Designing a minibinder against a DUF2155 domain-containing protein

The target is a DUF2155 domain-containing protein from a Paracoccaceae bacterium, and the sequence used may be one domain of it. The site is a face of β-strands, bordered by loops and a short helix, where aromatic and aliphatic side chains lie beside charged ones. All structures and binding effects described here are computed, and none is measured.

Target sequence: MRRLAYIFLTGLLLPGIAFSQASLQGDGAILRSLDTITGRVMDLAMEVGQSTEFKHFEITLEECRFLPENPVKFSYAYVTITDQRDQSALYSAWMISHSPALSAFEHPRFDFWLIRCTTLVPETSNGMEEN

Starting binder, 84 residues: SNEEEEEIAEEFKEDIEEVREKIENGKYDEAKEEAKELLQEVAEDEGLSREKKIELLLMLFAVVAFKFPEESKAILDQIAVLMQ

Computed backbone of the complex, before any changes:
Amino acid sequence: MRRLAYIFLTGLLLPGIAFSQASLQGDGAILRSLDTITGRVMDLAMEVGQSTEFKHFEITLEECRFLPENPVKFSYAYVTITDQRDQSALYSAWMISHSPALSAFEHPRFDFWLIRCTTLVPETSNGMEEN
Amino acid sequence: SNEEEEEIAEEFKEDIEEVREKIENGKYDEAKEEAKELLQEVAEDEGLSREKKIELLLMLFAVVAFKFPEESKAILDQIAVLMQ
């Protein structure tokens, strides 16, 4: 009798978290920046919920979603960008990895766009089987 | 049939294009409401395959991704449900 009650408590804690979020949720993203004056390109590795300073920008990755079959082509990141000098909102939208011109942040000097979502645990569906 | 499914899909594509046009014309409240209705209608349509539903929802997402972040998230949530 005592062992059956223990099993009920254990079963309630696990199912709701693991399945819903694993199918489309990324843990981070790679954004790419272009300095349009110098031509320098730099990748920004970000974690979901993290704000990163880049020049006078504060870039926040709010969420990253992907389709497991091709995360490079099918990644979608919700990004907000503020100007640190006056706290003005410059960008708040979903970036689309396969259509960067559609959704890139464009600025007179610095452009940003999404390369892909990332995970803390490597994608098994993308890299573990033969391509 | 594949012809019936394609006709249903073409009607939804026209509706999605109307959302894009409303956004371009600054009719944001109307476009947002229509995007929410289209999300539900595509998801519940009995004549569409799962794959066609996902295709249409990704098209709707691309239309609203820049302007309507919450509706865009809801679309991605529905795609996740369909992929289960």
């Amino acid at each position: 009798m005592r062992r059956l009650a223990y099993i009920f408590l254990t079963g309630l804690l696990l199912p709701g978290i693991a399945f819903s979020q694993a199918s489309l949720q990324g843990d981070g993203a790679i954004l790419r920046s272009l300095d349009t004056i110098t031509g320098r390109v730099m990748d920004l590795a970000m974690e979901v919920g993290q704000s990163t300073e880049f020049k006078h920008f504060e870039i926040t990755l709010e969420e990253c979603r992907f389709l497991p079959e091709n995360p490079v082509k099918f990644s979608y990141a919700y990004v907000t960008i503020t100007d640190q000098r006056d706290q003005s909102a410059l960008y708040s939208a979903w970036m689309i990895s396969h259509s960067p011109a559609l959704s890139a942040f464009e600025h007179p000097r610095f452009d940003f766009w999404l390369i892909r979502c990332t995970t803390l645990v490597p994608e098994t569906s993308n890299g573990m089987e033969e391509n | 049939s594949n012809e019936e499914e394609e006709e249903i899909a073409e009607e939804f594509k026209e509706d999605i294009e109307e959302v894009r046009e409303k956004i371009e014309n600054g009719k944001y409240d109307e476009a947002k409401e229509e995007a929410k209705e289209l999300l539900q209608e595509v998801a519940e349509d009995e004549g569409l395959s799962r794959e066609k539903k996902i295709e249409l929802l990704l098209m709707l997402f691309a239309v609203v991704a820049f302007k309507f972040p919450e509706e865009s998230k809801a679309i991605l949530d529905q795609i996740a449900v369909l992929m289960q």

The binder initially meets the site mainly through its third and fourth helices. Each candidate applies a few swaps to the baseline, the best design so far, and is compared with it. Swaps always refer to binder residues.

Candidate 1. L76→S with Q84→P renders the binder far less potent in the prediction. The model cannot place it reliably on the target. In the baseline, L76 of helix 4 rests against target R65, Y76 and W94, while terminal Q84 only grazes target S20. A small, polar serine probably cannot replace leucine's hydrophobic contact, although proline may also contribute.

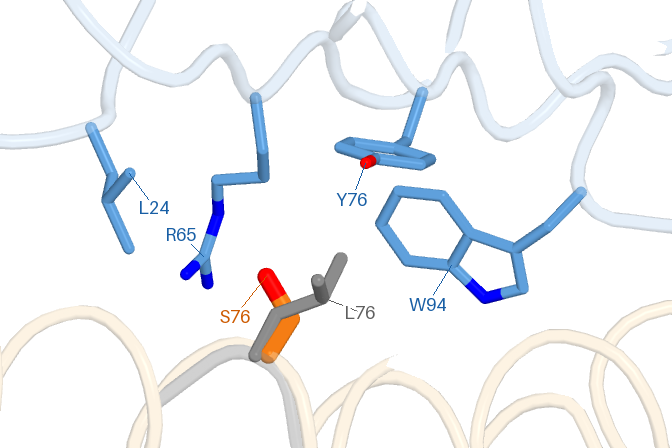
L76→S laid onto the baseline pose near target R65, Y76 and W94, with the old side chain gray, the new one orange and target residues blue. Throughout, dashed lines are the polar contacts of just the one model drawn; the text goes by what most predictions agree on, which may be fewer bonds.

Candidate 2. K73→N and L76→Y are evaluated together, and the result is predicted to bind much more loosely than the baseline. No dependable binding arrangement emerges. K73, in helix 4, forms a salt bridge with target E63 and lies against target W94. Asparagine lacks its charge and reach, while tyrosine may fit poorly in leucine's space.

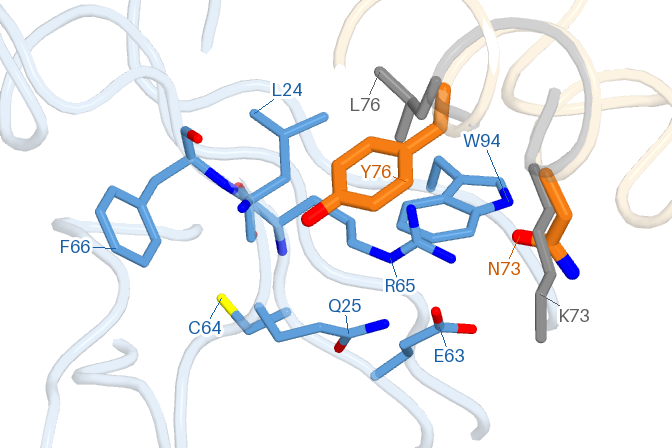
L76→Y and K73→N laid onto the baseline pose near target E63, R65 and W94.

Candidate 3. Status of A62→L with A65→G: predicted affinity falls sharply, and the binder's placement becomes uncertain. In helix 3, A62 lightly touches target I96 and L102, and A65 makes a backbone-to-backbone hydrogen bond with target W94. Glycine can still make such a bond but may loosen the helix, and leucine may crowd the interface.

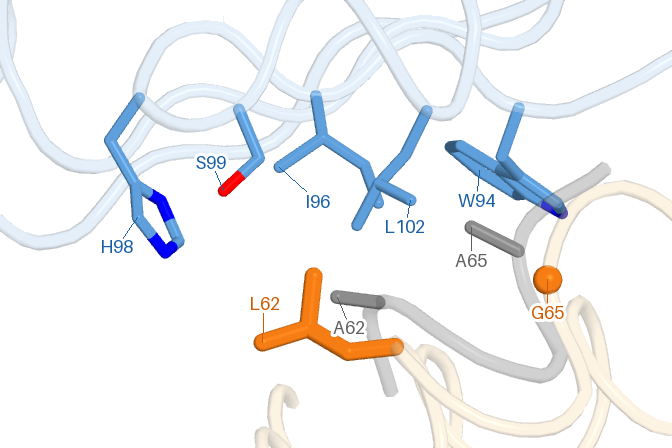
A62→L and A65→G near target W94, I96 and L102.

Candidate 4. M59→A with F66→L makes the binder more potent in the prediction. Position 59, in helix 3, has no consistent target contact before or after. In the following loop, F66 rests on target A93, whereas leucine brushes target Y91, S92, A93 and L102. These light contacts do not clearly explain the gain. Both swaps enter the baseline.

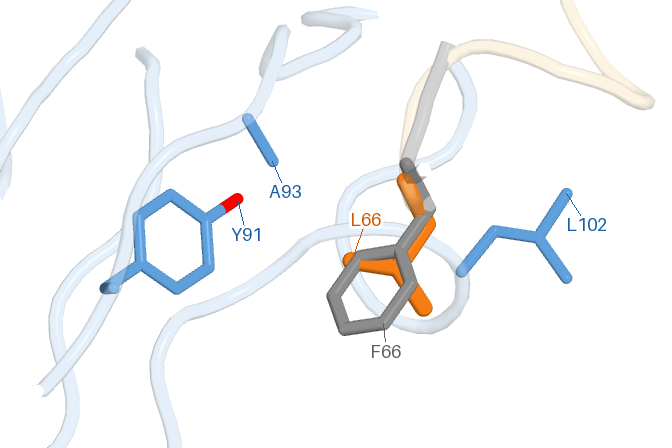
F66→L near target Y91, A93 and L102.

Candidate 5. A65→M and L76→D give a binder modelled as far looser than the baseline, with no reliable position on the target. Aspartate might seem a partner for target R65, but it also puts a charge where leucine covers target Y76 and W94, which is probably costly. Methionine adds bulk beside the backbone bond to target W94.

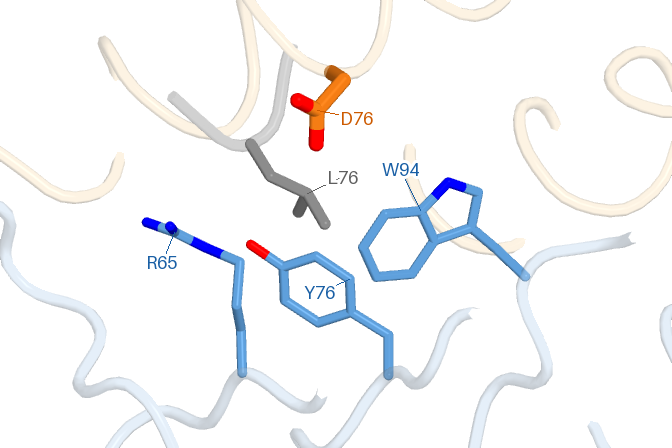
L76→D near target R65, Y76 and W94.

Candidate 6. With S72→A and A80→L, predicted affinity drops below the baseline. Both helix 4 positions keep their partners, with 72 against target W94 and 80 against target L24. The contacts do not explain the loss, but they show that added hydrophobicity need not bring new interactions.

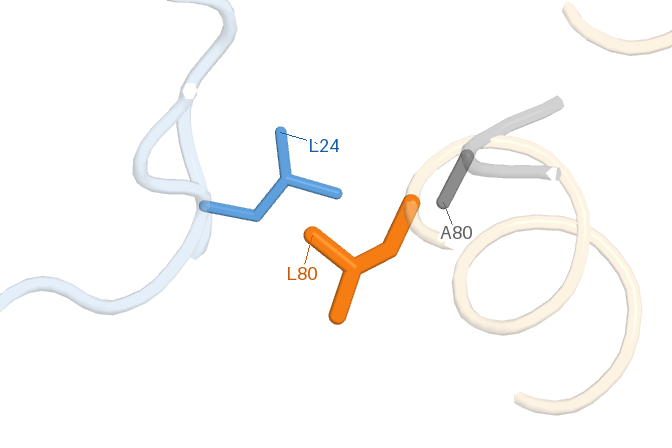
A80→L near target L24.

Candidate 7. A65→I, K73→Y and D77→T are predicted to render the binder much less potent. The model finds no trustworthy complex. The swaps remove the charges behind two salt bridges, binder K73 to target E63 and binder D77 to target R65, and enlarge the residue bonded to target W94. Their effects cannot be separated.

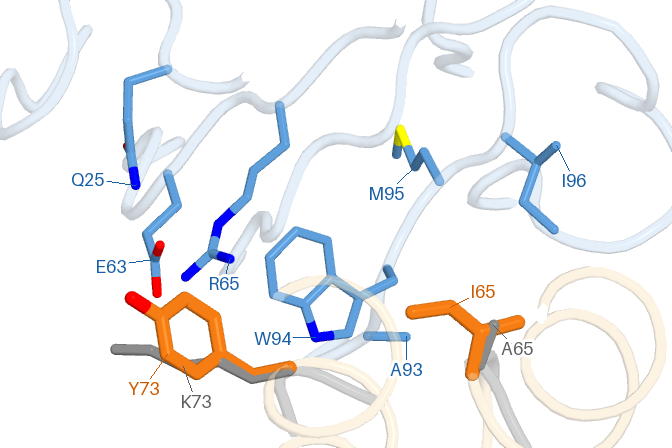
K73→Y and A65→I laid onto the baseline pose near target E63, R65 and W94.

Candidate 8. The swaps are L58→I, A80→L and M83→R, and the expected binding is far looser than the baseline's. The binder shifts. Position 58, in helix 3, leaves target Y76 and only skims target I96, H98 and L102, while 80 moves from target L24 to L67 and Y76. In helix 4, R83 keeps target L67, trades P68 for F74 and forms a salt bridge with target E69. These gains apparently cannot offset losing binder F61's contact with target Y76 and those of binder A65 and S72 with target W94.

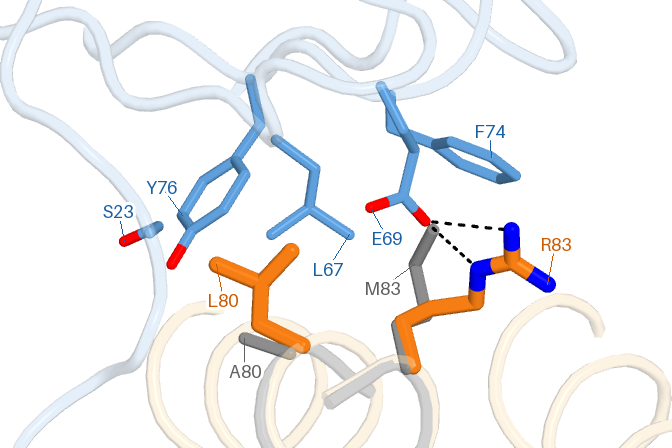
M83→R and A80→L near target L67, E69, F74 and Y76, with the old binder laid onto the new pose.

Candidate 9. Status of F61→N, A62→V and D77→W: computed affinity is greatly diminished, and the docking is unresolved. F61, in helix 3, lies against target Y76, W94 and I96, a hydrophobic cluster that polar asparagine should suit poorly. Tryptophan also gives up the salt bridge to target R65, and valine adds bulk near target I96.

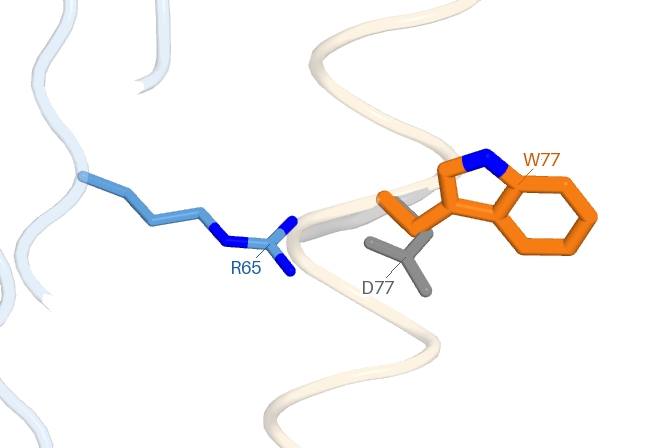
D77→W laid onto the baseline pose near target R65.

Candidate 10. V64→I with K73→R raises the binder's predicted potency. Arginine keeps the salt bridge to target E63 and the contact with target W94, and now also lies closely against E63, although the like charge of target R65 remains nearby. Position 64, in helix 3, makes no lasting target contact, but could act through the binder's fold. Both swaps join the baseline.

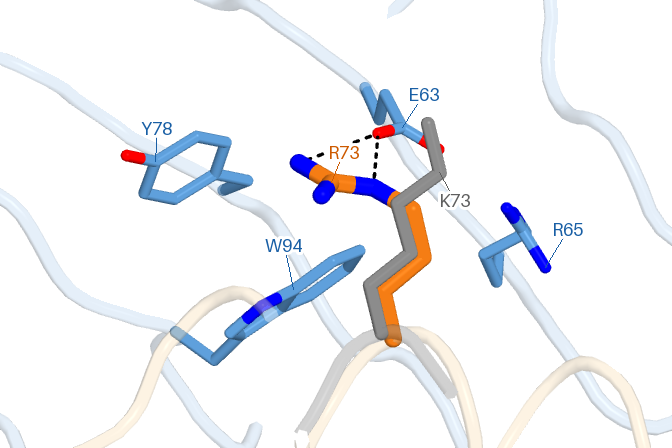
K73→R near target E63, R65 and W94.

Candidate 11. L58→I, A62→W and D77→E yield a binder predicted to hold the target far more loosely than the baseline does. The pose moves, taking I58 from target Y76 to H98 and setting W62 against target L102. E77 keeps its charge but loses the bridge to target R65, merely grazing target Y76. Binder L76, I79 and A80 gain target I96, F74 and L67 respectively, but the same F61, A65 and S72 contacts vanish as in candidate 8.

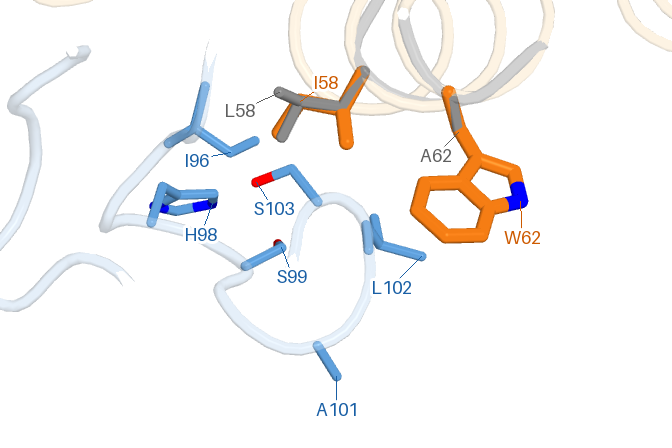
A62→W and L58→I near target I96, H98 and L102, with the old binder laid onto the new pose.

Candidate 12. For S72→V with D77→W, modelled affinity is much lower than the baseline's. The binder has no convincing placement. Tryptophan again removes the charge facing target R65, and β-branched valine, less suited to helices, replaces the small serine beside target W94.

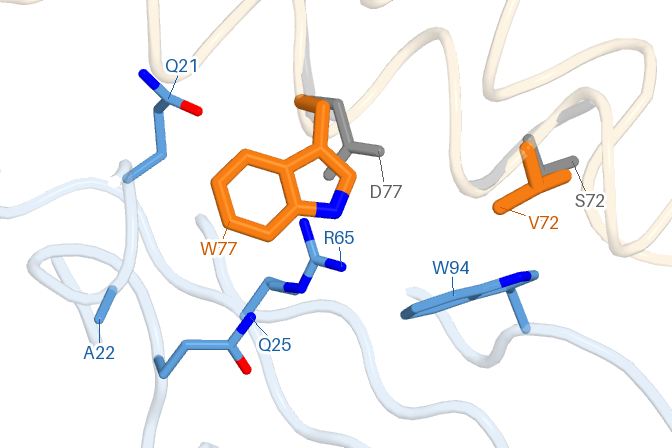
D77→W and S72→V laid onto the baseline pose near target R65 and W94.

Candidate 13. A62→L, A65→G and L66→V leave the binder far less potent by prediction. L62 reaches target H98, and V66 exchanges leucine's light contacts for one with target S103. However, G65 loses the backbone bond and only brushes target W94, binder S72 leaves W94, and binder R73 sits less closely against target E63. The new contacts seem poor compensation.

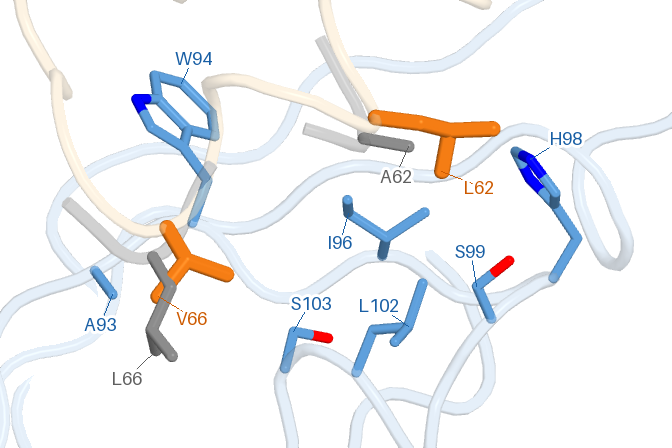
L66→V and A62→L near target W94, H98 and S103.

Candidate 14. A65→E and Q84→H produce a binder expected to be much looser than the baseline. Its position cannot be established. Since Q84 has only a glancing contact with target S20, the likelier cause is glutamate, which brings a charge to the backbone contact with target W94.

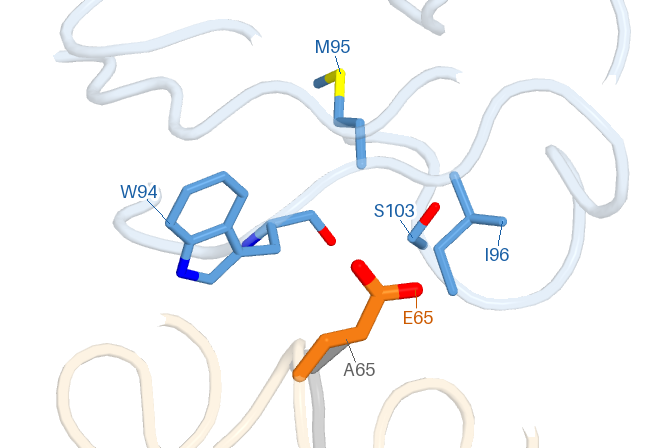
A65→E laid onto the baseline pose near target W94, I96 and S103.

Candidate 15. Status of A65→V, L66→F and R73→K: predicted affinity improves over the baseline. The binder settles differently. V65 gives up the backbone bond to target W94 and rests against target S103, while restored F66 meets target Y91, A93 and S103. K73 stays on target W94, near R65, without a bridge to target E63. Binder L58 and F61 leave target Y76 and S72 leaves target W94, but F61 gains target L102 and S103, and A62 gains L102. This closer fit to the target's helix plausibly outweighs the losses. All three swaps are carried forward.

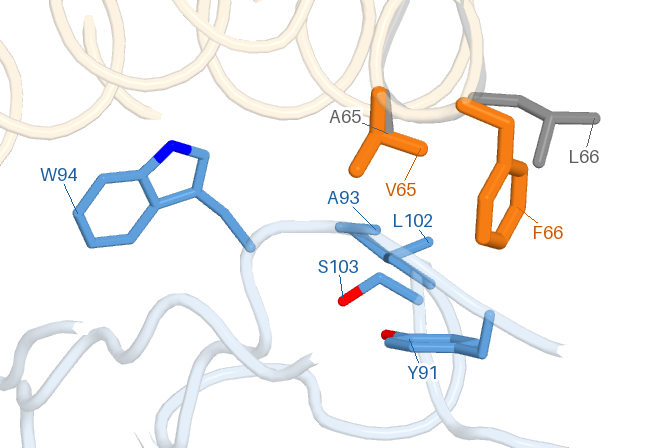
L66→F and A65→V near target Y91, A93 and S103, with the old binder laid onto the new pose.

Candidate 16. P69→G, D77→N and Q84→E render the binder far less potent in the model, and no reliable pose is found. P69, in helix 4, lies against target Y78 and hydrogen-bonds through its backbone to target W94, an arrangement that flexible glycine may not hold. The other swaps alter charges where D77 now hydrogen-bonds to target Y76 and Q84 meets target A22.

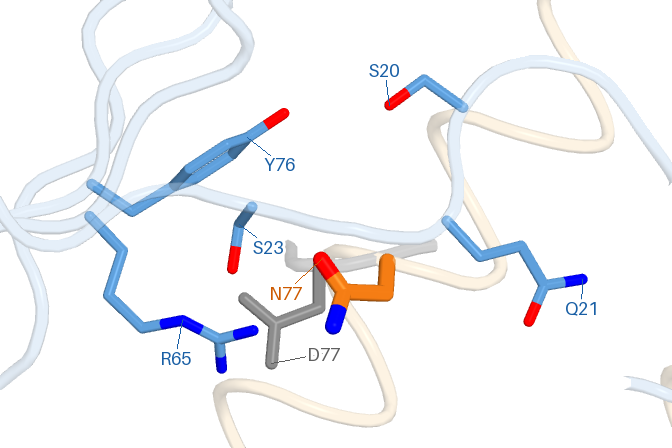
D77→N near target S20, R65 and Y76.

Candidate 17. V65→S and M83→Y are evaluated together, and predicted binding is looser than the baseline's. Y83 keeps target L67 and F74, adds target K73 and turns the contact with target H98 into a hydrogen bond. Binder L58 also gains H98. Yet S65 leaves target S103 and only grazes target A93 and L102, and binder F61 loses L102. A poorer fit against the target's helix may be responsible.

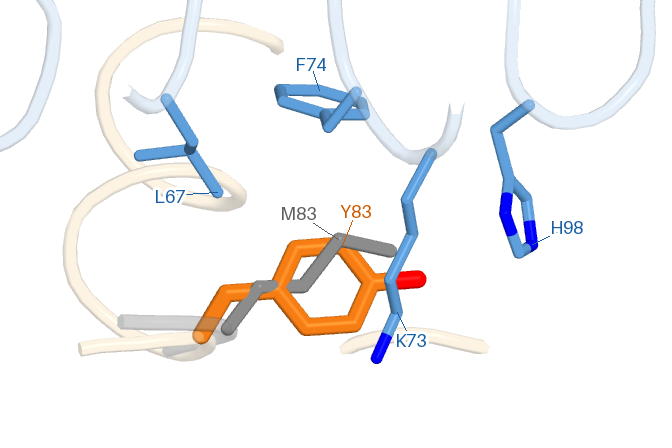
M83→Y near target L67, K73, F74 and H98.

Candidate 18. With L76→M and I79→V, computed affinity falls steeply. The model no longer places the binder with confidence. L76 nestles among target F74, Y76, W94 and I96, and I79, also in helix 4, leans on F74. Both swaps preserve hydrophobicity, so side-chain shape probably matters here too.

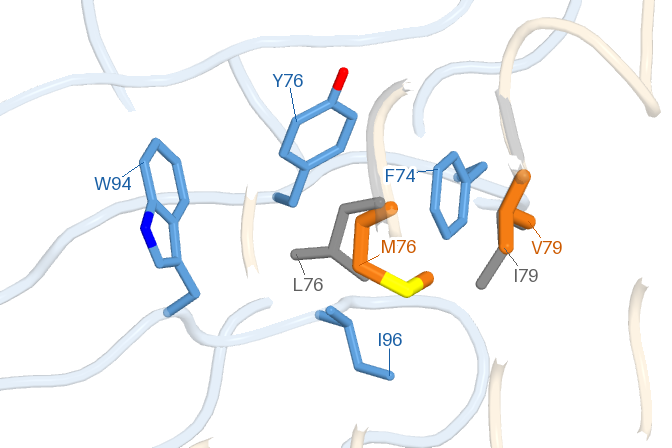
L76→M and I79→V laid onto the baseline pose near target F74, Y76, W94 and I96.

Candidate 19. P69→I, L76→F and A80→M make the binder much less potent in the prediction, leaving its pose undetermined. Isoleucine removes the rigid ring beside target Y78. Phenylalanine may overfill leucine's place in the target's aromatic cluster, and methionine may crowd target L67 and F74, which A80 already touches.

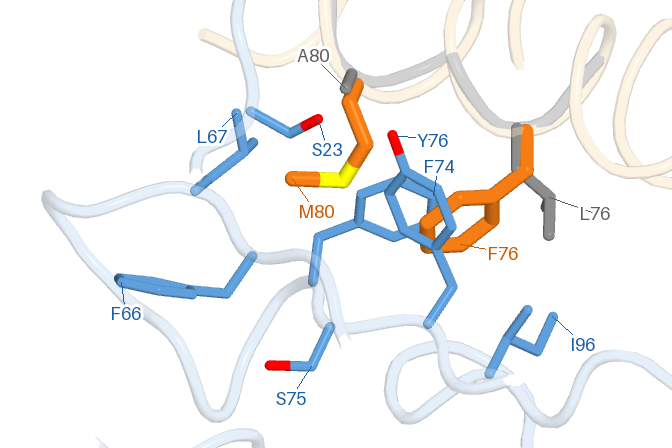
L76→F and A80→M laid onto the baseline pose near target L67, F74, Y76 and I96.

The best design overall is candidate 15. It is predicted to bind far better than the start, and its interface is modelled with confidence. Because positions 66 and 73 revert, it differs from the start only by M59→A, V64→I and A65→V.

Final binder: SNEEEEEIAEEFKEDIEEVREKIENGKYDEAKEEAKELLQEVAEDEGLSREKKIELLLALFAVIVFKFPEESKAILDQIAVLMQ

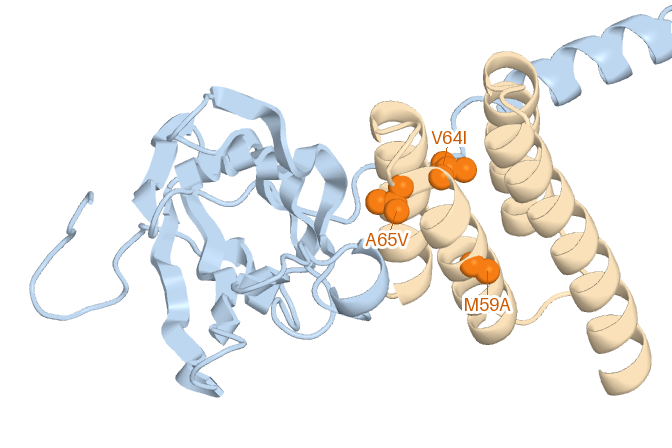
The final complex, with the target pale blue, the binder pale orange and side chains that differ from the start as orange spheres.

The predictions favor a closely fitted, largely hydrophobic interface around target W94. Binder F61 supplies an aromatic ring against target W94, I96, L102 and S103, and binder L76 supplies a branched aliphatic chain among target F74, Y76, W94 and I96. Rigid P69 meets target Y78 and bonds to W94, beside the long chain of binder K73. Binder L58, a small A62, a compact V65 and an aromatic F66 cover the target's helix and neighboring strand. Toward the binder's end, D77 accepts a hydrogen bond from target Y76, while nonpolar I79, A80 and M83 cover the target's L67 and F74 patch.

Since every candidate combines swaps, the cautions for single positions are inferences. The predictions argue against replacing binder L76, P69 or D77, even conservatively, against enlarging A62 or A80, and against glycine, polar residues or anything larger than valine at 65. They favor keeping the close hydrophobic fit over adding a salt bridge or hydrogen bond at its edge.